Mutating a minibinder against a bacterial thioredoxin-like protein

The target was a bacterial thioredoxin-like fold domain-containing protein.

Target sequence: MSSNNKSLDDYEVTMLVLDGCGHCADAKEKLKDRIASGKIKIGNLSNDESARKLAALHNVKGAPTLILKDKTTNFTEACNISPDGKRAVCKHNKVDL

Starting binder sequence: MFRFPSEEEAAEFVARMERLMRENGFGEEDLARFRREANRNPERVFEVFLKWYGRIEERRAAAA

All structures and binding effects described here were computed rather than measured.

The p.Arg16Thr mutant was predicted to bind far less avidly than the starting binder, which remained the current lead. Arg16, in the binder's first helix, had only grazed target Asp19 and Gly20, yet threonine left no reliable bound model. Attraction between arginine and aspartate may have mattered, but such faint contacts did not explain the loss.

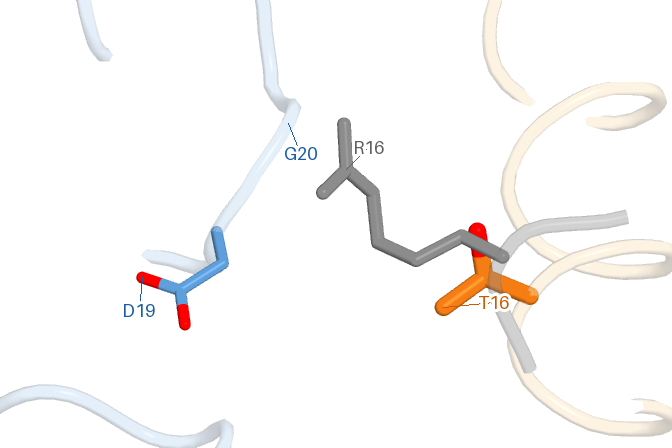
Binder mutation p.Arg16Thr beside target Asp19 and Gly20, with the old side chain gray, the new one orange and target residues blue. Only one of the repeated predictions is pictured each time, with dashes for its possible hydrogen bonds; the text counts only contacts that most of the models share.

For p.Glu57Asn, the prediction was greatly enhanced binding, and this mutant became the current lead. Glu57, in the binder's third helix, had rested against target Asn47 and formed a salt bridge with Arg52. The shorter, neutral asparagine stayed against Asn47 and hydrogen-bonded to both Arg52 and the Ser46 backbone. An amide both donates and accepts hydrogen bonds, which probably suited this site better than a carboxylate did.

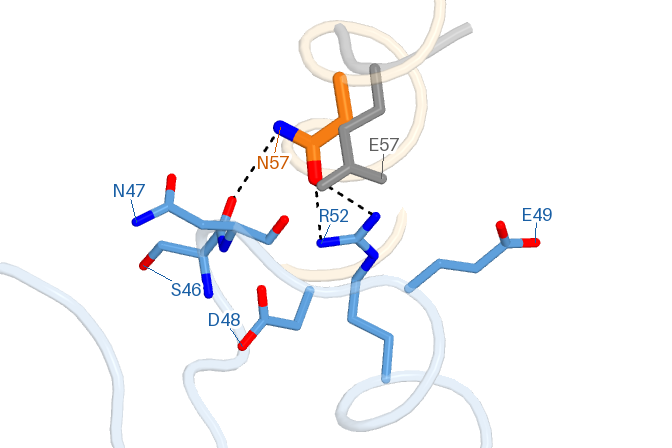
Binder p.Glu57Asn with target Ser46, Asn47 and Arg52.

Adding p.Phe13Tyr + p.Phe46Tyr was expected to make binding much weaker. Binder Phe13 had lain against target Leu18, Gly20 and Cys21, and Phe46, in the third helix, against Leu18, Leu45 and the stretch from Val60 to Ala63. No dependable complex emerged. Hydroxyl groups may have been hard to bury on these largely nonpolar surfaces, though neither mutation was tested alone.

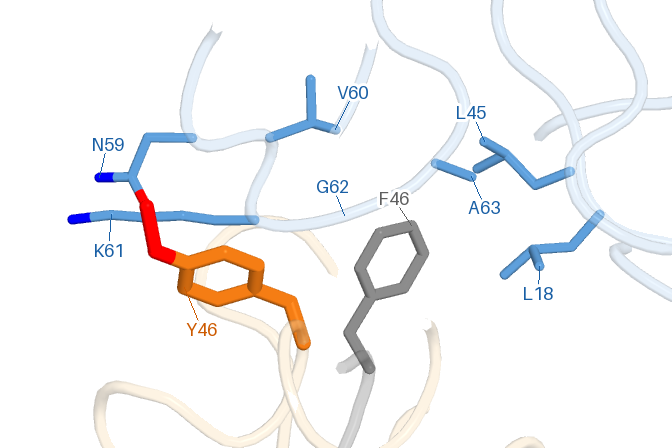
Binder p.Phe46Tyr with target Leu18, Leu45 and Val60 to Ala63.

The pair p.Arg16Ala + p.Phe46Leu severely compromised predicted affinity. It removed the binder's positive charge near target Asp19 and its aromatic ring near Leu45, and the mutant could not be placed with confidence. Either loss might have been responsible.

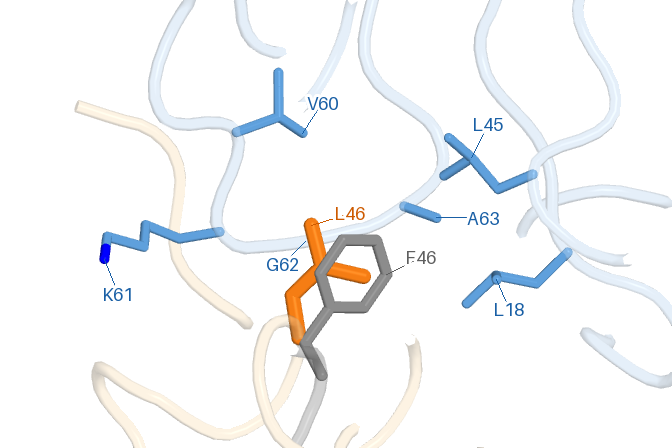
Binder p.Phe46Leu with target Leu18, Leu45 and Val60 to Ala63.

The model suggested that p.Phe46Leu alone left affinity far below that of the current lead. No trustworthy complex formed. Leucine is hydrophobic but smaller than phenylalanine, and in this background it presumably covered too little of the target patch around Leu18, Leu45 and Val60.

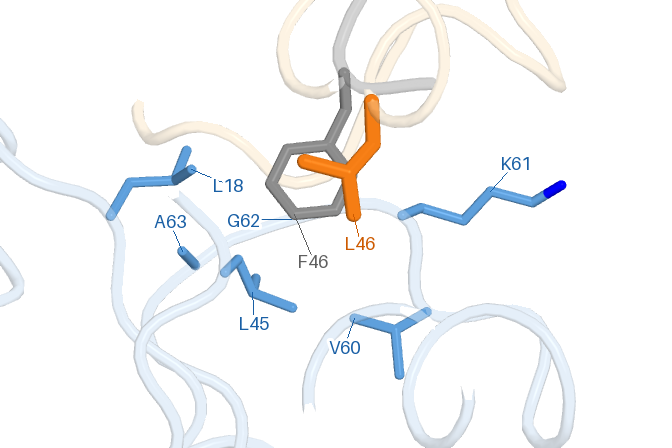
Binder p.Phe46Leu against target Leu18, Leu45 and Val60.

The p.Met1Asn + p.Phe2Asn mutant was predicted to bind more avidly, and it became the current lead. In the binder's N-terminal loop, Met1 had made no lasting contact and Phe2 had leaned on target Gly62. Now Asn1 brushed target His23, and Asn2 hydrogen-bonded to the backbone of Ile81 and Ser82. Binder Arg3 took over the Gly62 contact, Phe4 formed a backbone-to-backbone hydrogen bond with target Ala63, and Glu9 bonded to target His23. The gain probably reflected this resettling of the loop and could not be assigned to either asparagine.

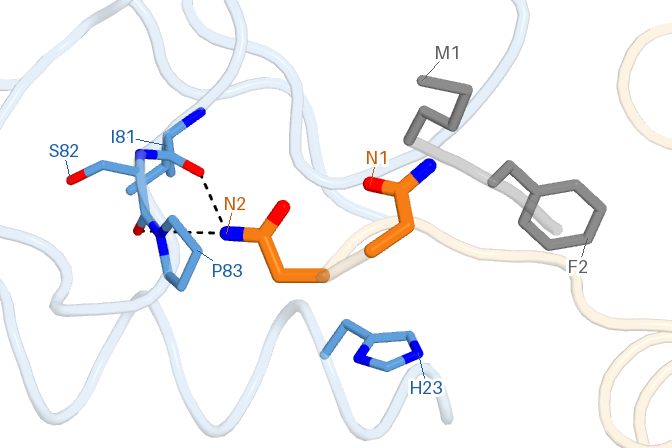
Binder p.Met1Asn + p.Phe2Asn with target His23, Ile81 and Ser82, the old binder laid onto the new pose.

For p.Arg16Thr in this new background, the prediction was sharply reduced binding. Binder Arg16 had still only skimmed target Asp19 and Gly20, but the mutant had no credible bound arrangement. The remodelled loop apparently could not compensate.

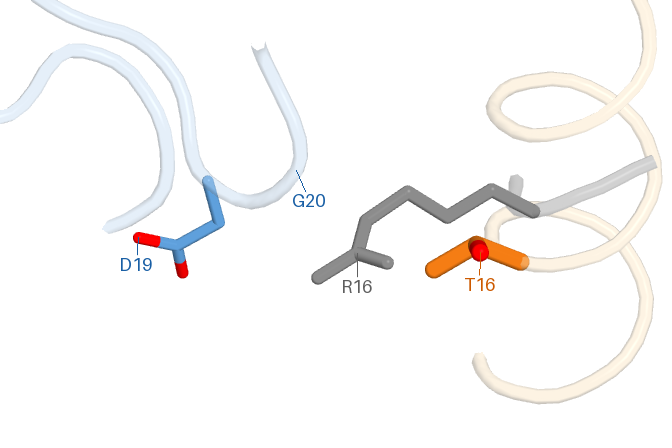
Binder p.Arg16Thr near target Asp19 and Gly20.

Adding p.Glu9Asp + p.Glu47Arg + p.Leu50Met was expected to make little difference to binding, and the mutations were not kept. The shorter binder Asp9 lost the bond to target His23, and Arg47 gave up the salt bridge with target Lys61, merely grazing Asn59. Met50 kept leucine's contact with target Leu45 and also reached Arg52. Binder Phe4 moved its backbone bond from target Ala63 to Lys61, Phe46 traded Ala63 for Ala55, and Arg3 no longer rested on Gly62. Gains and losses seemingly cancelled.

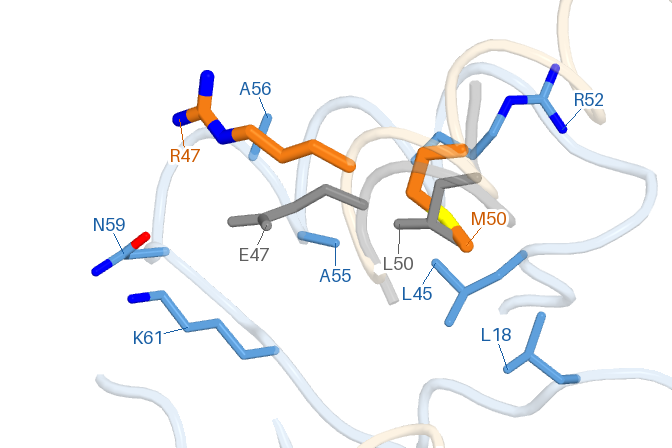
Binder p.Glu47Arg + p.Leu50Met with target Leu45, Arg52, Asn59 and Lys61.

The combination p.Arg16Thr + p.Leu31Val + p.Phe46Leu badly compromised predicted affinity and gave no reliable complex. Leu31, in the binder's second helix, had made no persistent target contact. The other two mutations had each been damaging alone and could have accounted for the result.

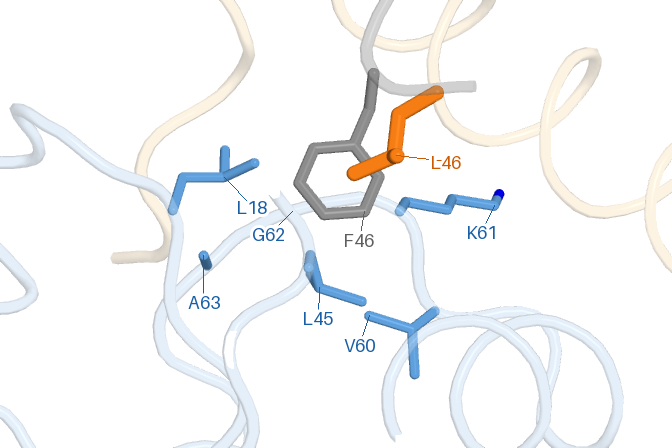
Binder p.Phe46Leu facing target Leu18, Leu45 and Val60 to Ala63.

The model suggested that p.Glu47Leu + p.Leu50Phe + p.Asn57Thr left affinity much lower, with no well-defined binding mode. Along the binder's third helix, these mutations removed the charge paired with target Lys61, put a bulkier group beside Leu45, and replaced the amide bonded to Ser46 and Arg52. Their effects could not be separated.

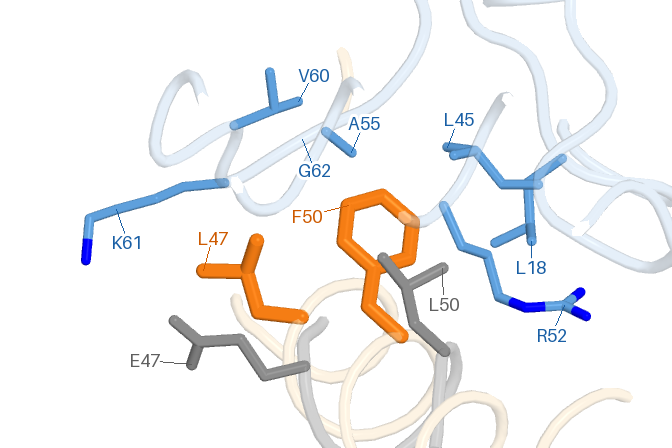
Binder p.Glu47Leu + p.Leu50Phe with target Leu45, Arg52 and Lys61.

The p.Asn57Ser mutant was predicted to bind far less avidly than the current lead. Binder Ser57 still hydrogen-bonded to target Arg52 but lost the Ser46 backbone bond and the contact with Asn47. Serine was probably too short to span the site, and bonding to Arg52 alone seemed insufficient.

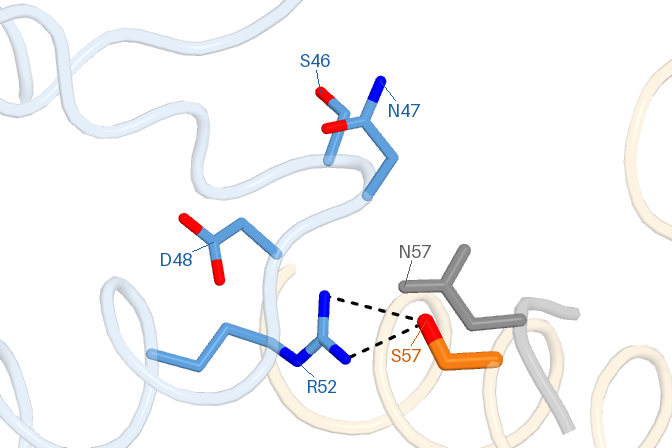
Binder p.Asn57Ser with target Ser46, Asn47 and Arg52.

For p.Arg3His + p.Phe46Tyr + p.Asn57Tyr, the prediction was greatly reduced binding, with no convincing complex. Binder Arg3 had hydrogen-bonded to target Thr65, Asn80 and the Gly62 backbone, a spread that histidine would struggle to reach. The tyrosines added a hydroxyl at the nonpolar patch and a large ring where a small amide had fitted. Any of these could have contributed.

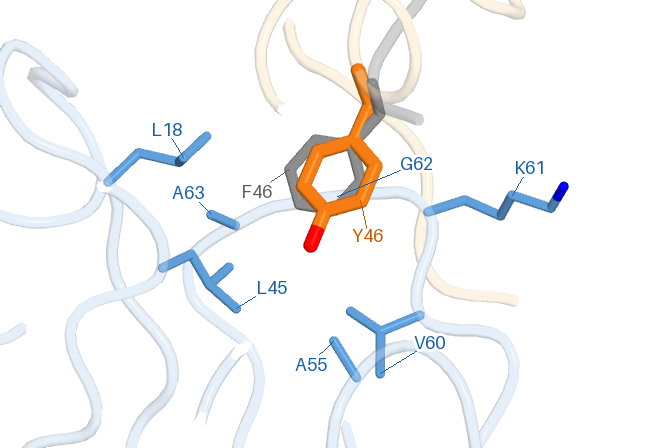
Binder p.Phe46Tyr beside target Leu18, Leu45 and Val60 to Ala63.

Adding p.Asn1Ser + p.Phe4Leu + p.Phe46His was expected to make binding much weaker, and the binder's placement became uncertain. Its Asn1 had scarcely met target His23, whereas Phe4 had covered Leu18 and Cys21. Shrinking Phe4 and making position 46 polar may together have undermined the hydrophobic contacts around target Leu18.

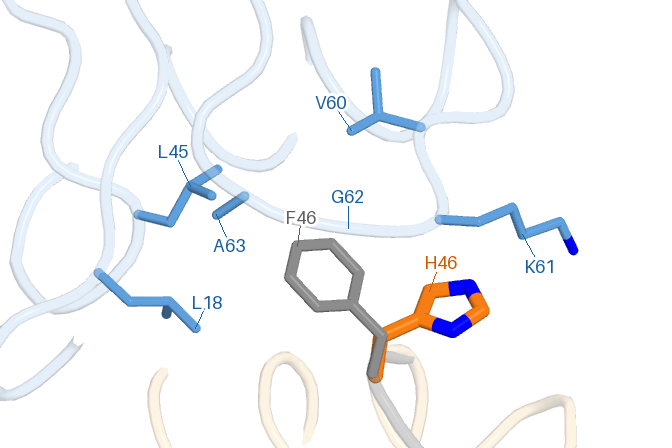
Binder p.Phe46His with target Leu18, Leu45 and Val60, the mutant laid onto the earlier design's pose.

The pair p.Glu12Arg + p.Arg16Thr compromised predicted affinity. Neither new residue in the binder's first helix held a target contact. Binder Arg3 lost its packing against target Gly62, Phe4 its bond to Ala63, and Glu9 its bond to His23. The decline was milder than with p.Arg16Thr alone, perhaps because Arg12 restored positive charge nearby, although no contact showed this.

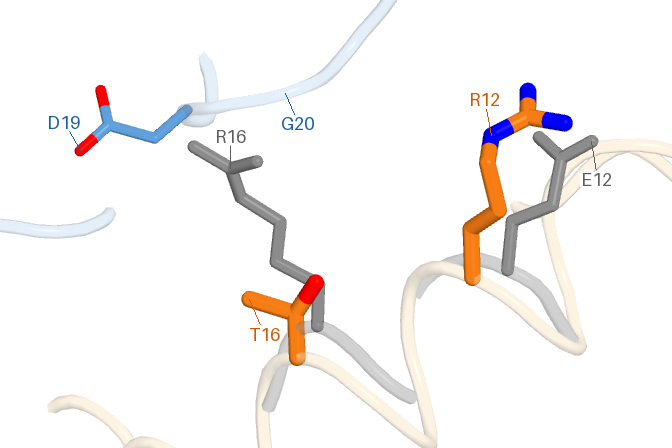
Binder p.Glu12Arg + p.Arg16Thr near target Asp19 and Gly20.

The model suggested that p.Phe4Trp + p.Glu47Gln + p.Asn57Gln left affinity far lower. Binder Trp4 preserved the contacts with target Leu18, Cys21 and Ala63, but neutral Gln47 lost the salt bridge with Lys61. Gln57 still bonded to target Arg52, yet engaged the backbone of Asn47 instead of Ser46. As with serine, losing the Ser46 bond may have been costly, though the other mutations could have shared the blame.

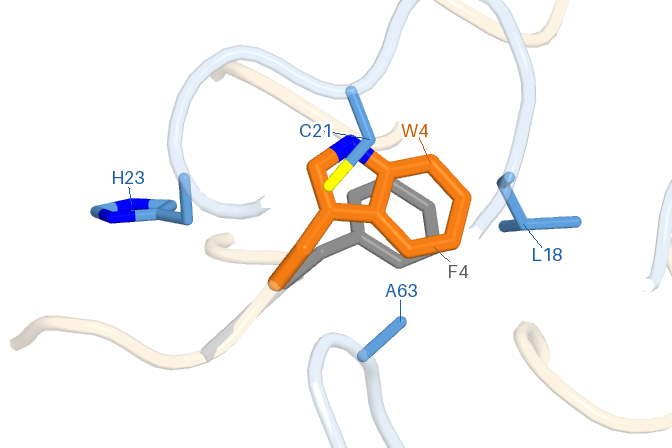
Binder p.Phe4Trp with target Leu18, Cys21 and Ala63.

The p.Phe46Ala + p.Glu47Leu + p.Tyr53Val mutant was predicted to bind far less avidly and had no dependable bound model. Binder Tyr53 had lain against target Leu18 and Ser46. Removing its ring along with that of Phe46 probably stripped much of the third helix's contact surface, while the charge facing target Lys61 also disappeared.

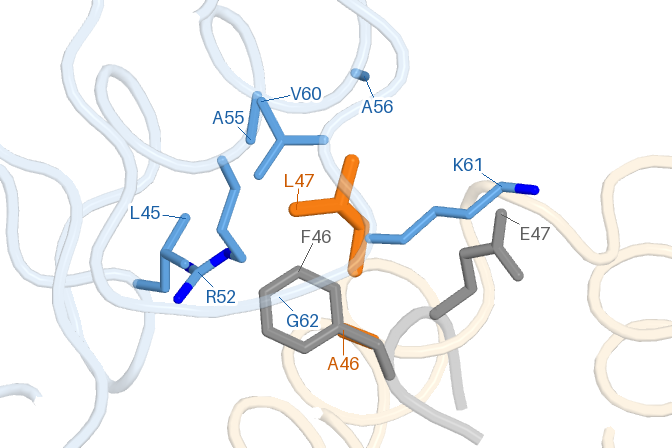
Binder p.Phe46Ala + p.Glu47Leu with target Leu45, Val60 and Lys61.

For p.Phe46Leu + p.Glu47Pro + p.Phe49Leu, the prediction was enhanced binding, and this mutant became the current lead. Binder Leu46 kept contact with target Leu18 and Val60 to Gly62 but not with Leu45 or Ala63. Pro47 gave up the Lys61 salt bridge and only grazed target Val60, while position 49 had no lasting target contact before or after. Binder Leu50 newly reached target Arg52. Since p.Phe46Leu had been harmful in other backgrounds, its neighbors may have reshaped the third helix to accommodate it, but the contacts did not establish this.

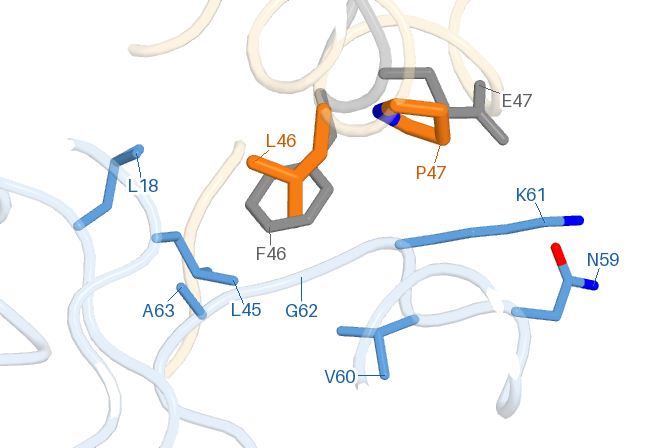
Binder p.Phe46Leu + p.Glu47Pro with target Leu18, Val60, Lys61 and Gly62.

That mutant was the best overall, with a confidently modelled interface and far better predicted binding than the starting binder. It carried p.Met1Asn + p.Phe2Asn + p.Phe46Leu + p.Glu47Pro + p.Phe49Leu + p.Glu57Asn.

Final binder sequence: NNRFPSEEEAAEFVARMERLMRENGFGEEDLARFRREANRNPERVLPVLLKWYGRINERRAAAA

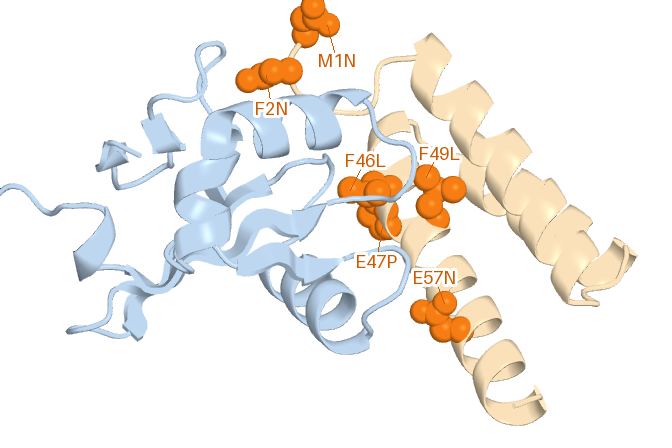
The final complex, with the target pale blue, the binder pale orange and side chains that differ from the start as orange spheres.

The predictions favored a hydrophobic center, with binder Phe4, Phe13, residue 46 and Tyr53 gathered around target Leu18, and Leu50 against Leu45. Position 46 suited phenylalanine, or leucine when accompanied by Pro47 and Leu49. Every mutant with tyrosine, histidine or alanine there fared poorly, though always alongside other mutations.

At the edges, the predictions favored polar groups with the right reach: binder Asn57 linking the target's Ser46 backbone and Arg52, Asn2 meeting the Ile81 and Ser82 backbone, Arg3 bonding to Asn80, and Glu9 to His23. Binder Glu47 was dispensable, and Glu43 paired with target Lys61 in the final complex. The changes most clearly disfavored were shortening Asn57 to serine, introducing Leu46 on its own, and replacing Arg16, however slight its contacts appeared.